User: How does a nanobody grip a surface that mixes prolines and aliphatic side chains with charged groups and exposed backbone? The target is a GIY-YIG domain-containing protein from the Bacteroidota/Chlorobiota group.

Target sequence: MKYYVYIIYSPGIDSYYKGQTSCLEDRLNRHNRGYEKATQHGAPWELVWSTTKPTRGEALQLEKKLKNLSREKTIEFIKKYS

Starting nanobody: QVQLQESGGGLVQAGGSLRLSCTTSGRLSDIRIMSWFRQAPGEEREFVGAIRLSDGNTYYADSVKGRFTISRDNAKNTFYLQMNSLKTEDTAVYYCAAYLRISSRSLLLEYYWGQGTQVTVSS

In silico complex, binder last:
């Protein structure tokens, strides 16, 4: 089983969202179909960064770190670790 | 690497219709989202709608939903904004913008803007 950590971007609201999932494709479709309350207002979303982690705990730790980043630090992170 | 040119703006009566075009050239296969924005004098740029190219789904701001439709013509490398039931508050400069991948080895995306086309809706 893969443990994905990801960042998506909304051009419409000019915002980033960070998440964790075991099935990246399904989660991206849910964001873009409006099934996720936190992101429904910003569709469409595009994937701008992702990685896998060997354990769910490591994925959740990285997600928490990413969610604490400012917009500027998020952009820097995407550029650095792309 | 992508060039965008809007056309089709002009003066139209309230209740009327107008179709805007956004002609694209360059690396078209890298476009992920094509969006329309508008800006009225003294106001911030406002999202109007978008088409997500991977699945063809369209998205609209509440203010235009039901009245505006986005479509594409791949043979002409052109995206359209069909505007129906126009209101005076739709008066603005309309922009198309492409969000595309800038590197084949990463998911980094970059936004390219057109120059804008004026739409004026008279009462």
């Amino acid at each position: 089983m893969k443990y994905y950590v990801y960042i998506i971007y909304s051009p419409g609201i000019d915002s980033y969202y960070k998440g964790q999932t075991s099935c990246l494709e399904d989660r991206l479709n849910r964001h873009n179909r409006g099934y996720e309350k936190a992101t429904q207002h910003g569709a469409p979303w595009e994937l701008v960064w992702s990685t896998t982690k060997p354990t769910r705990g490591e994925a959740l730790q990285l997600e928490k770190k990413l969610k604490n980043l400012s917009r500027e630090k998020t952009i820097e992170f995407i550029k650095k670790y792309s | 690497q992508v060039q965008l040119q809007e056309s089709g703006g002009g003066l139209v009566q309230a209740g009327g219709s107008l179709r805007l075009s956004c002609t694209t050239s360059g690396r078209l296969s890298d476009i992920r989202i094509m969006s329309w924005f508008r800006q009225a004098p003294g106001e911030e740029r406002e999202f109007v709608g978008a088409i997500r190219l991977s699945d063809g789904n369209t998205y609209y701001a509440d203010s235009v939903k039901g009245r505006f439709t986005i479509s594409r013509d791949n043979a002409k490398n052109t995206f359209y904004l069909q505007m129906n039931s126009l209101k005076t508050e739709d008066t603005a400069v309309y922009y198309c913008a492409a969000y595309l991948r800038i590197s084949s080895r990463s998911l980094l995306l970059e936004y390219y803007w057109g120059q804008g086309t004026q739409v004026t809706v008279s009462s």

Reply: It has to cover nonpolar patches while giving buried polar groups a partner. The structures and outcomes discussed here are a model's predictions, plausible but untested by experiment. Numbering runs sequentially along each chain, with no antibody scheme, and each step is compared with the baseline, the best design so far.

User: What does L108T in the binder's CDR3 do?

Reply: Predicted affinity falls sharply. L108 rests against target I78 and S82, whereas the threonine variant cannot be placed reliably. A shorter, more polar side chain probably covers the isoleucine poorly. Leucine stays.

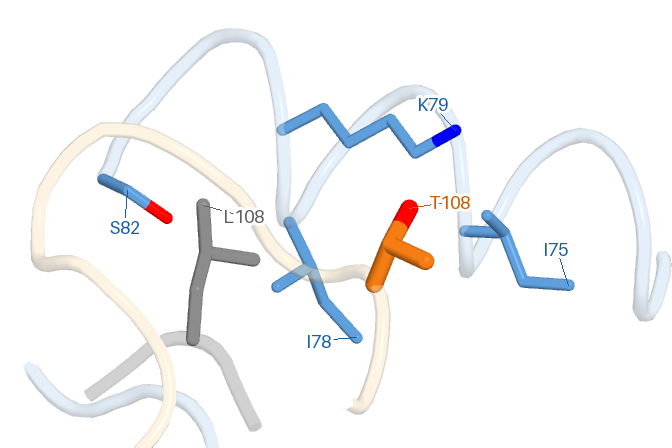
L108T overlaid on the baseline pose near target I75, I78, K79 and S82, with the old side chain gray, the new one orange and target residues blue. Each close-up shows one of several predicted models, with close polar atoms joined by dashes; a bond that most other predictions lack is treated as absent in the text.

User: And S106F, in the same loop?

Reply: It is inferior by the score, so serine stays. S106 grazes target S82, and phenylalanine only brushes target I78, K79 and S82. Binder Y99 gains contact with target E46, but binder L107 leaves target L47, V48 and W49, suggesting that the ring displaces the loop.

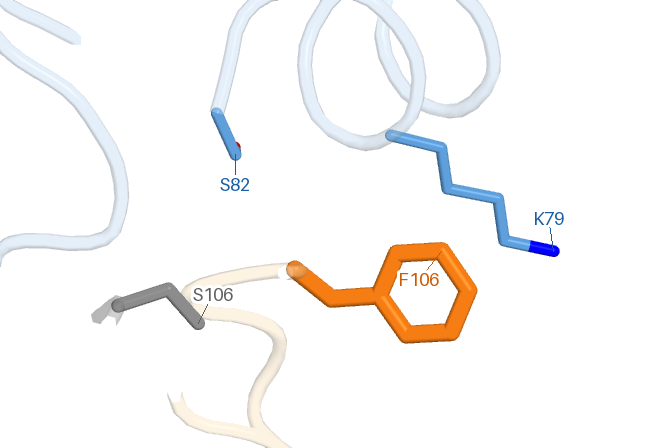
S106F near target K79 and S82, with the old binder overlaid on the new pose.

User: What about Y59F in CDR2?

Reply: This mutation is far inferior by the score and is dropped. Y59 lies against target A43 and P44 and hydrogen-bonds to the backbone of target N32. Without the hydroxyl, no dependable pose emerges. Perhaps a ring this large fits only with a polar anchor.

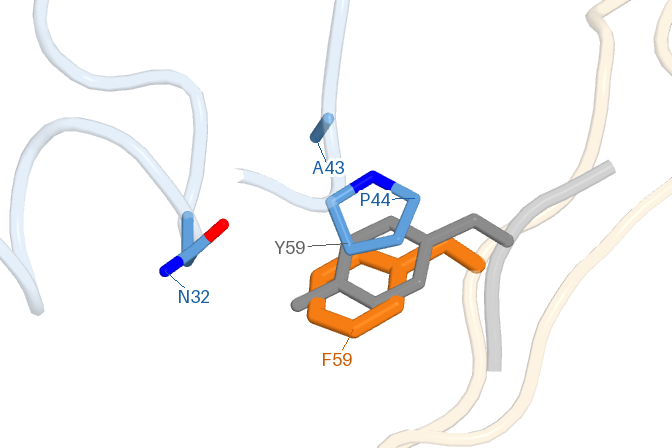
Y59F beside target N32, A43 and P44.

User: Suppose Y59S comes together with Y99W in CDR3?

Reply: Predicted affinity rises, and both mutations enter the baseline. S59 keeps contact with target A43 but gives up P44 and the N32 hydrogen bond. W99 meets target Y9 and P11, as tyrosine does. Its broader ring may cover them better, but this step cannot separate the two effects.

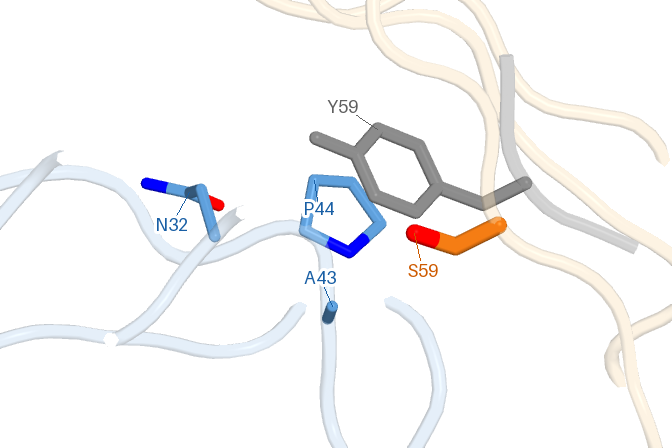
Y59S beside target N32, A43 and P44.

User: How does N57H in CDR2 fare?

Reply: Predicted affinity falls steeply, so asparagine remains. N57 sits lightly against target N32 and R33, and histidine leaves the pose uncertain. Its ring may fit poorly where a small amide sits, though such light contacts explain little.

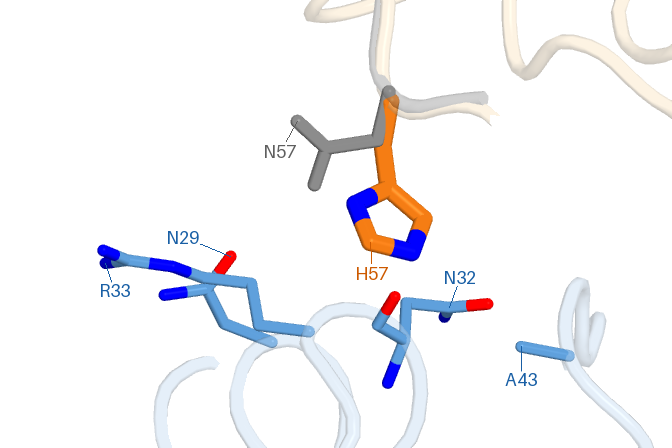
N57H overlaid on the baseline pose near target N29, N32, R33 and A43.

User: What happens with I33M in CDR1?

Reply: By the score it is far inferior, and it is set aside. I33 nestles against target P11 and P44, while methionine yields no trustworthy placement. A compact, branched side chain may suit these rigid rings better than a long, flexible one.

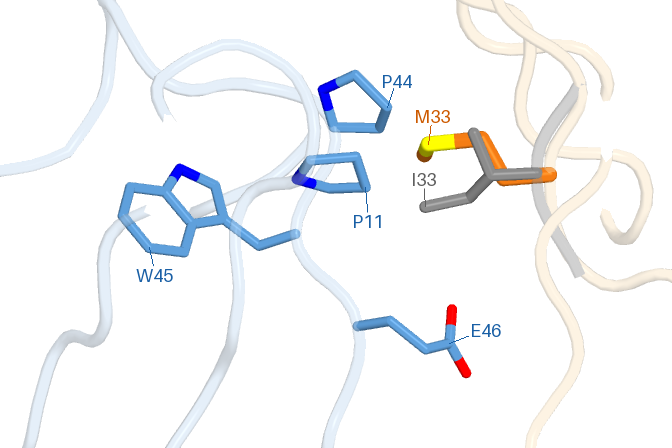
I33M overlaid on the baseline pose near target P11, P44, W45 and E46.

User: Back in CDR3, what about L108H?

Reply: There is a large fall in predicted affinity. The binder adopts a different pose, trading leucine's contacts with target I78 and S82 for a hydrogen bond to the backbone of target L47. Together with L108T, this suggests a need for nonpolar bulk, and L108 is kept.

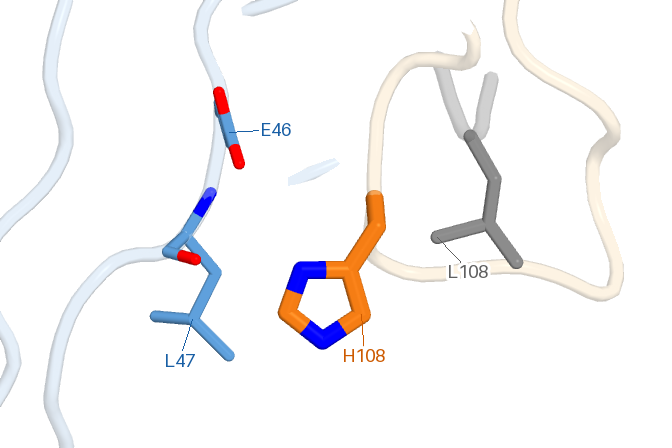
L108H near target E46 and L47, with the old binder overlaid on the new pose.

User: And A50Y in CDR2?

Reply: The variant is far inferior by the score. Alanine's methyl group touches target P44, and tyrosine gives no reliable complex, probably because there is too little room for a ring. Alanine stays.

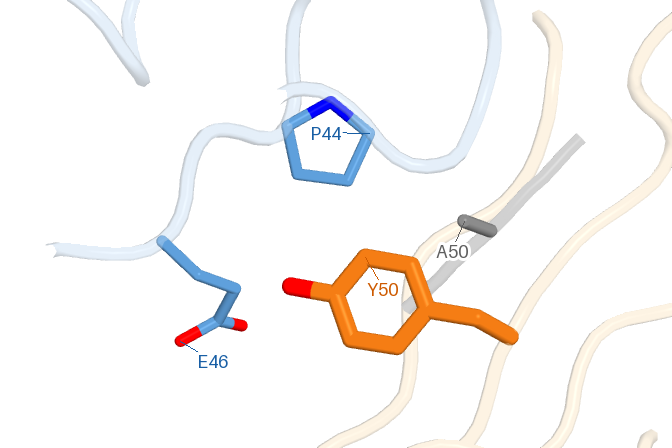
A50Y beside target P44 and E46.

User: What does R52A, also in CDR2, do?

Reply: Predicted affinity falls a long way, so arginine is retained. In this baseline R52 lies along target N32 and P44. Alanine presumably cannot span that surface, and its variant has no settled pose.

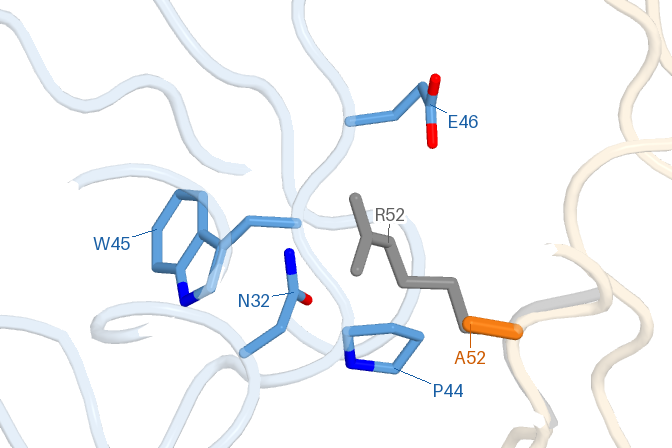
R52A overlaid on the baseline pose near target N32, P44, W45 and E46.

User: How about W99L?

Reply: It is inferior by the score. Tryptophan covers target Y9 and P11, while leucine reaches only P11, which binder Y111 now also touches. Losing the aromatic contact with Y9 is a likely cost, and W99 stays.

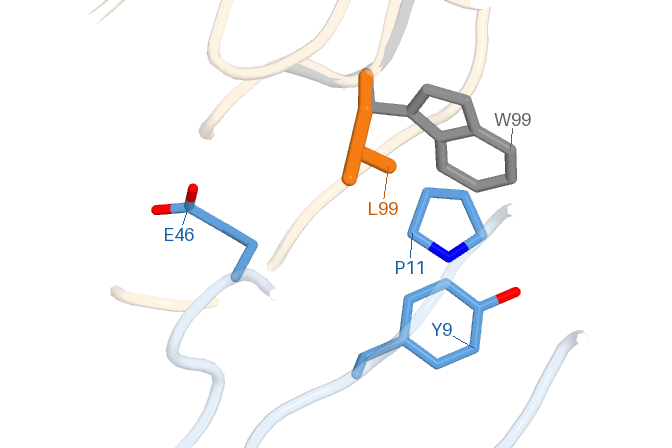
W99L beside target Y9, P11 and E46.

User: What comes of N57D?

Reply: Predicted affinity falls heavily, and the mutation is dropped. Asparagine's light contact with target N32 and R33 gives way to an unreliable pose. Aspartate has nearly the same shape, so added charge or the loss of a hydrogen-bond donor may matter, despite the nearby arginine.

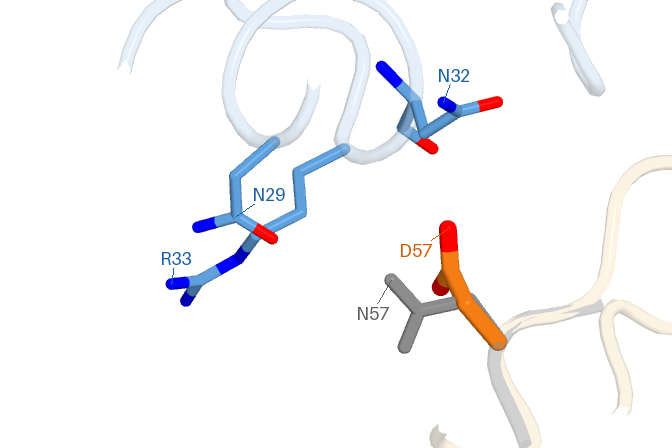
N57D overlaid on the baseline pose near target N29, N32 and R33.

User: And R32K in the binder's CDR1?

Reply: Lysine is far inferior by the score, so R32 remains. Arginine presses against target E46 and forms a salt bridge with it, whereas the lysine variant finds no convincing placement. Charge alone seems insufficient, perhaps because arginine's flat tip can engage both carboxylate oxygens.

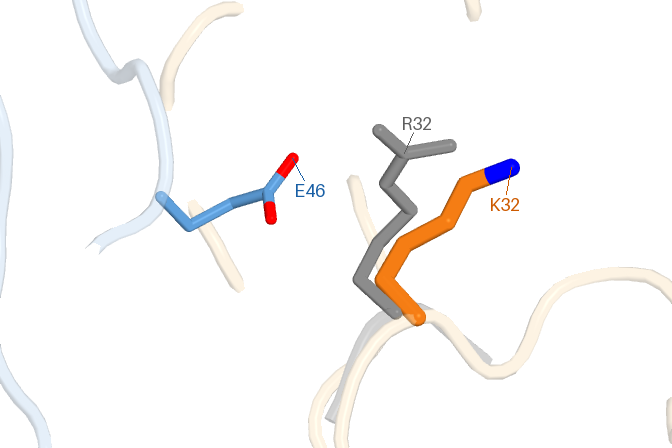
R32K overlaid on the baseline pose near target E46.

User: What about Y111S in CDR3?

Reply: It is superior by the score and joins the baseline. Neither side chain holds a steady target contact here. Binder S106 gains a hydrogen bond to target S82, while binder R101, L107 and L108 lose packing against target E46, W49 and S82, respectively. These shifts do not clearly explain the gain.

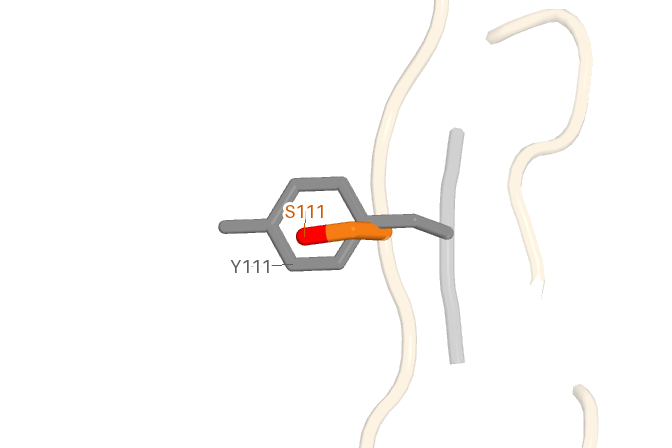
Y111S, with no target residue close enough to draw.

User: What follows from S59G?

Reply: Predicted affinity rises, and glycine is carried forward. Serine rests on target A43, while glycine only skims A43 and P44. Binder N57 swaps a hydrogen bond to the backbone of target N32 for packing against that residue, which binder R52 leaves. Binder R101 regains target E46. Glycine may let the loop settle differently.

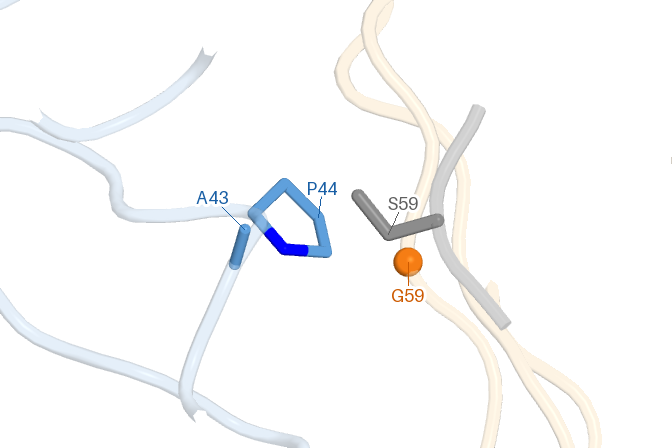
S59G beside target A43 and P44.

User: How do R52F and W99Y fare together?

Reply: The pair is far inferior by the score, and neither is kept. F52 touches target P44, W45 and E46 but lacks arginine's hydrogen bond to the W45 backbone and its salt bridge with E46. Y99 still meets target Y9 and P11. Binder R32 and R101 lose packing against target E46, as does binder N57 against target N32. The missing polar bonds are a plausible cause, but neither mutation is isolated.

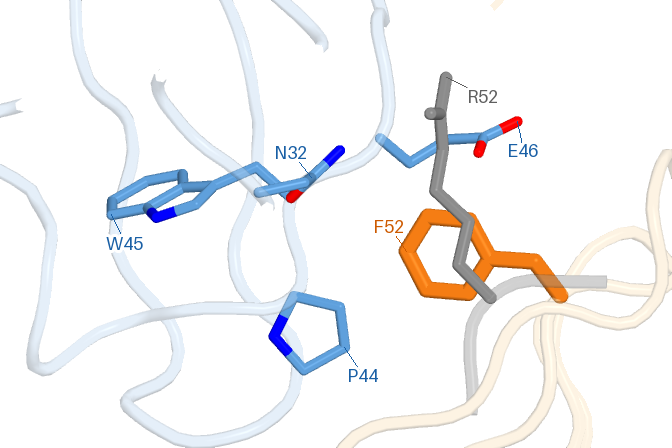
R52F beside target N32, P44, W45 and E46.

User: And T58S in CDR2?

Reply: Predicted affinity is essentially unchanged. Both residues merely graze target P44, so threonine's methyl group seems to matter little. The baseline keeps T58.

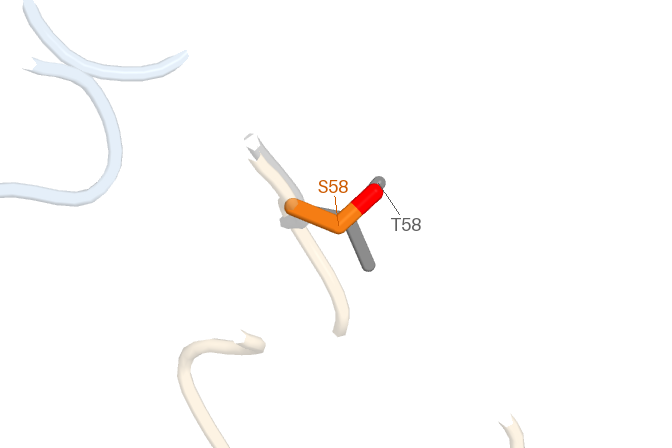
T58S, with no target residue close enough to draw.

User: Which design is best overall?

Reply: The one carrying Y59G, Y99W and Y111S is far superior to the start by the score, and its interface is predicted with confidence.

Its sequence: QVQLQESGGGLVQAGGSLRLSCTTSGRLSDIRIMSWFRQAPGEEREFVGAIRLSDGNTGYADSVKGRFTISRDNAKNTFYLQMNSLKTEDTAVYYCAAWLRISSRSLLLESYWGQGTQVTVSS

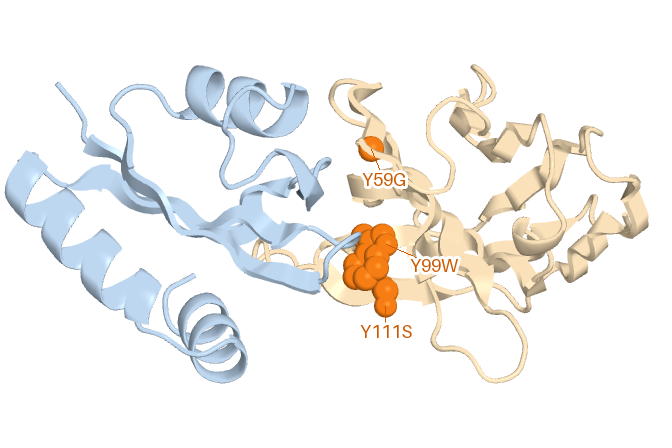
The final complex, with the target pale blue, the binder pale orange and side chains that differ from the start as orange spheres.

User: What does this target want from a binder?

Reply: The predictions favor arginines around target E46, where binder R32, R52 and R101 form salt bridges. The last two also hydrogen-bond to the target backbone. Nonpolar contacts call for matched sizes: branched I33 at target P11, small A50 at target P44, and aromatic W99 across target Y9 and P11. Binder L108 covers target I78 and K79. Binder L107 and L109 lie along the target strand from E46 to V48, though they, like R101, are never varied.

In the binder's loops, the predictions also favor a neutral amide at 57, glycine at 59, and serines at 106 and 111. They argue against bulky rings at 50 or 106, polar replacements for L108, and assuming that a similar residue, such as lysine for R32 or aspartate for N57, will serve equally well.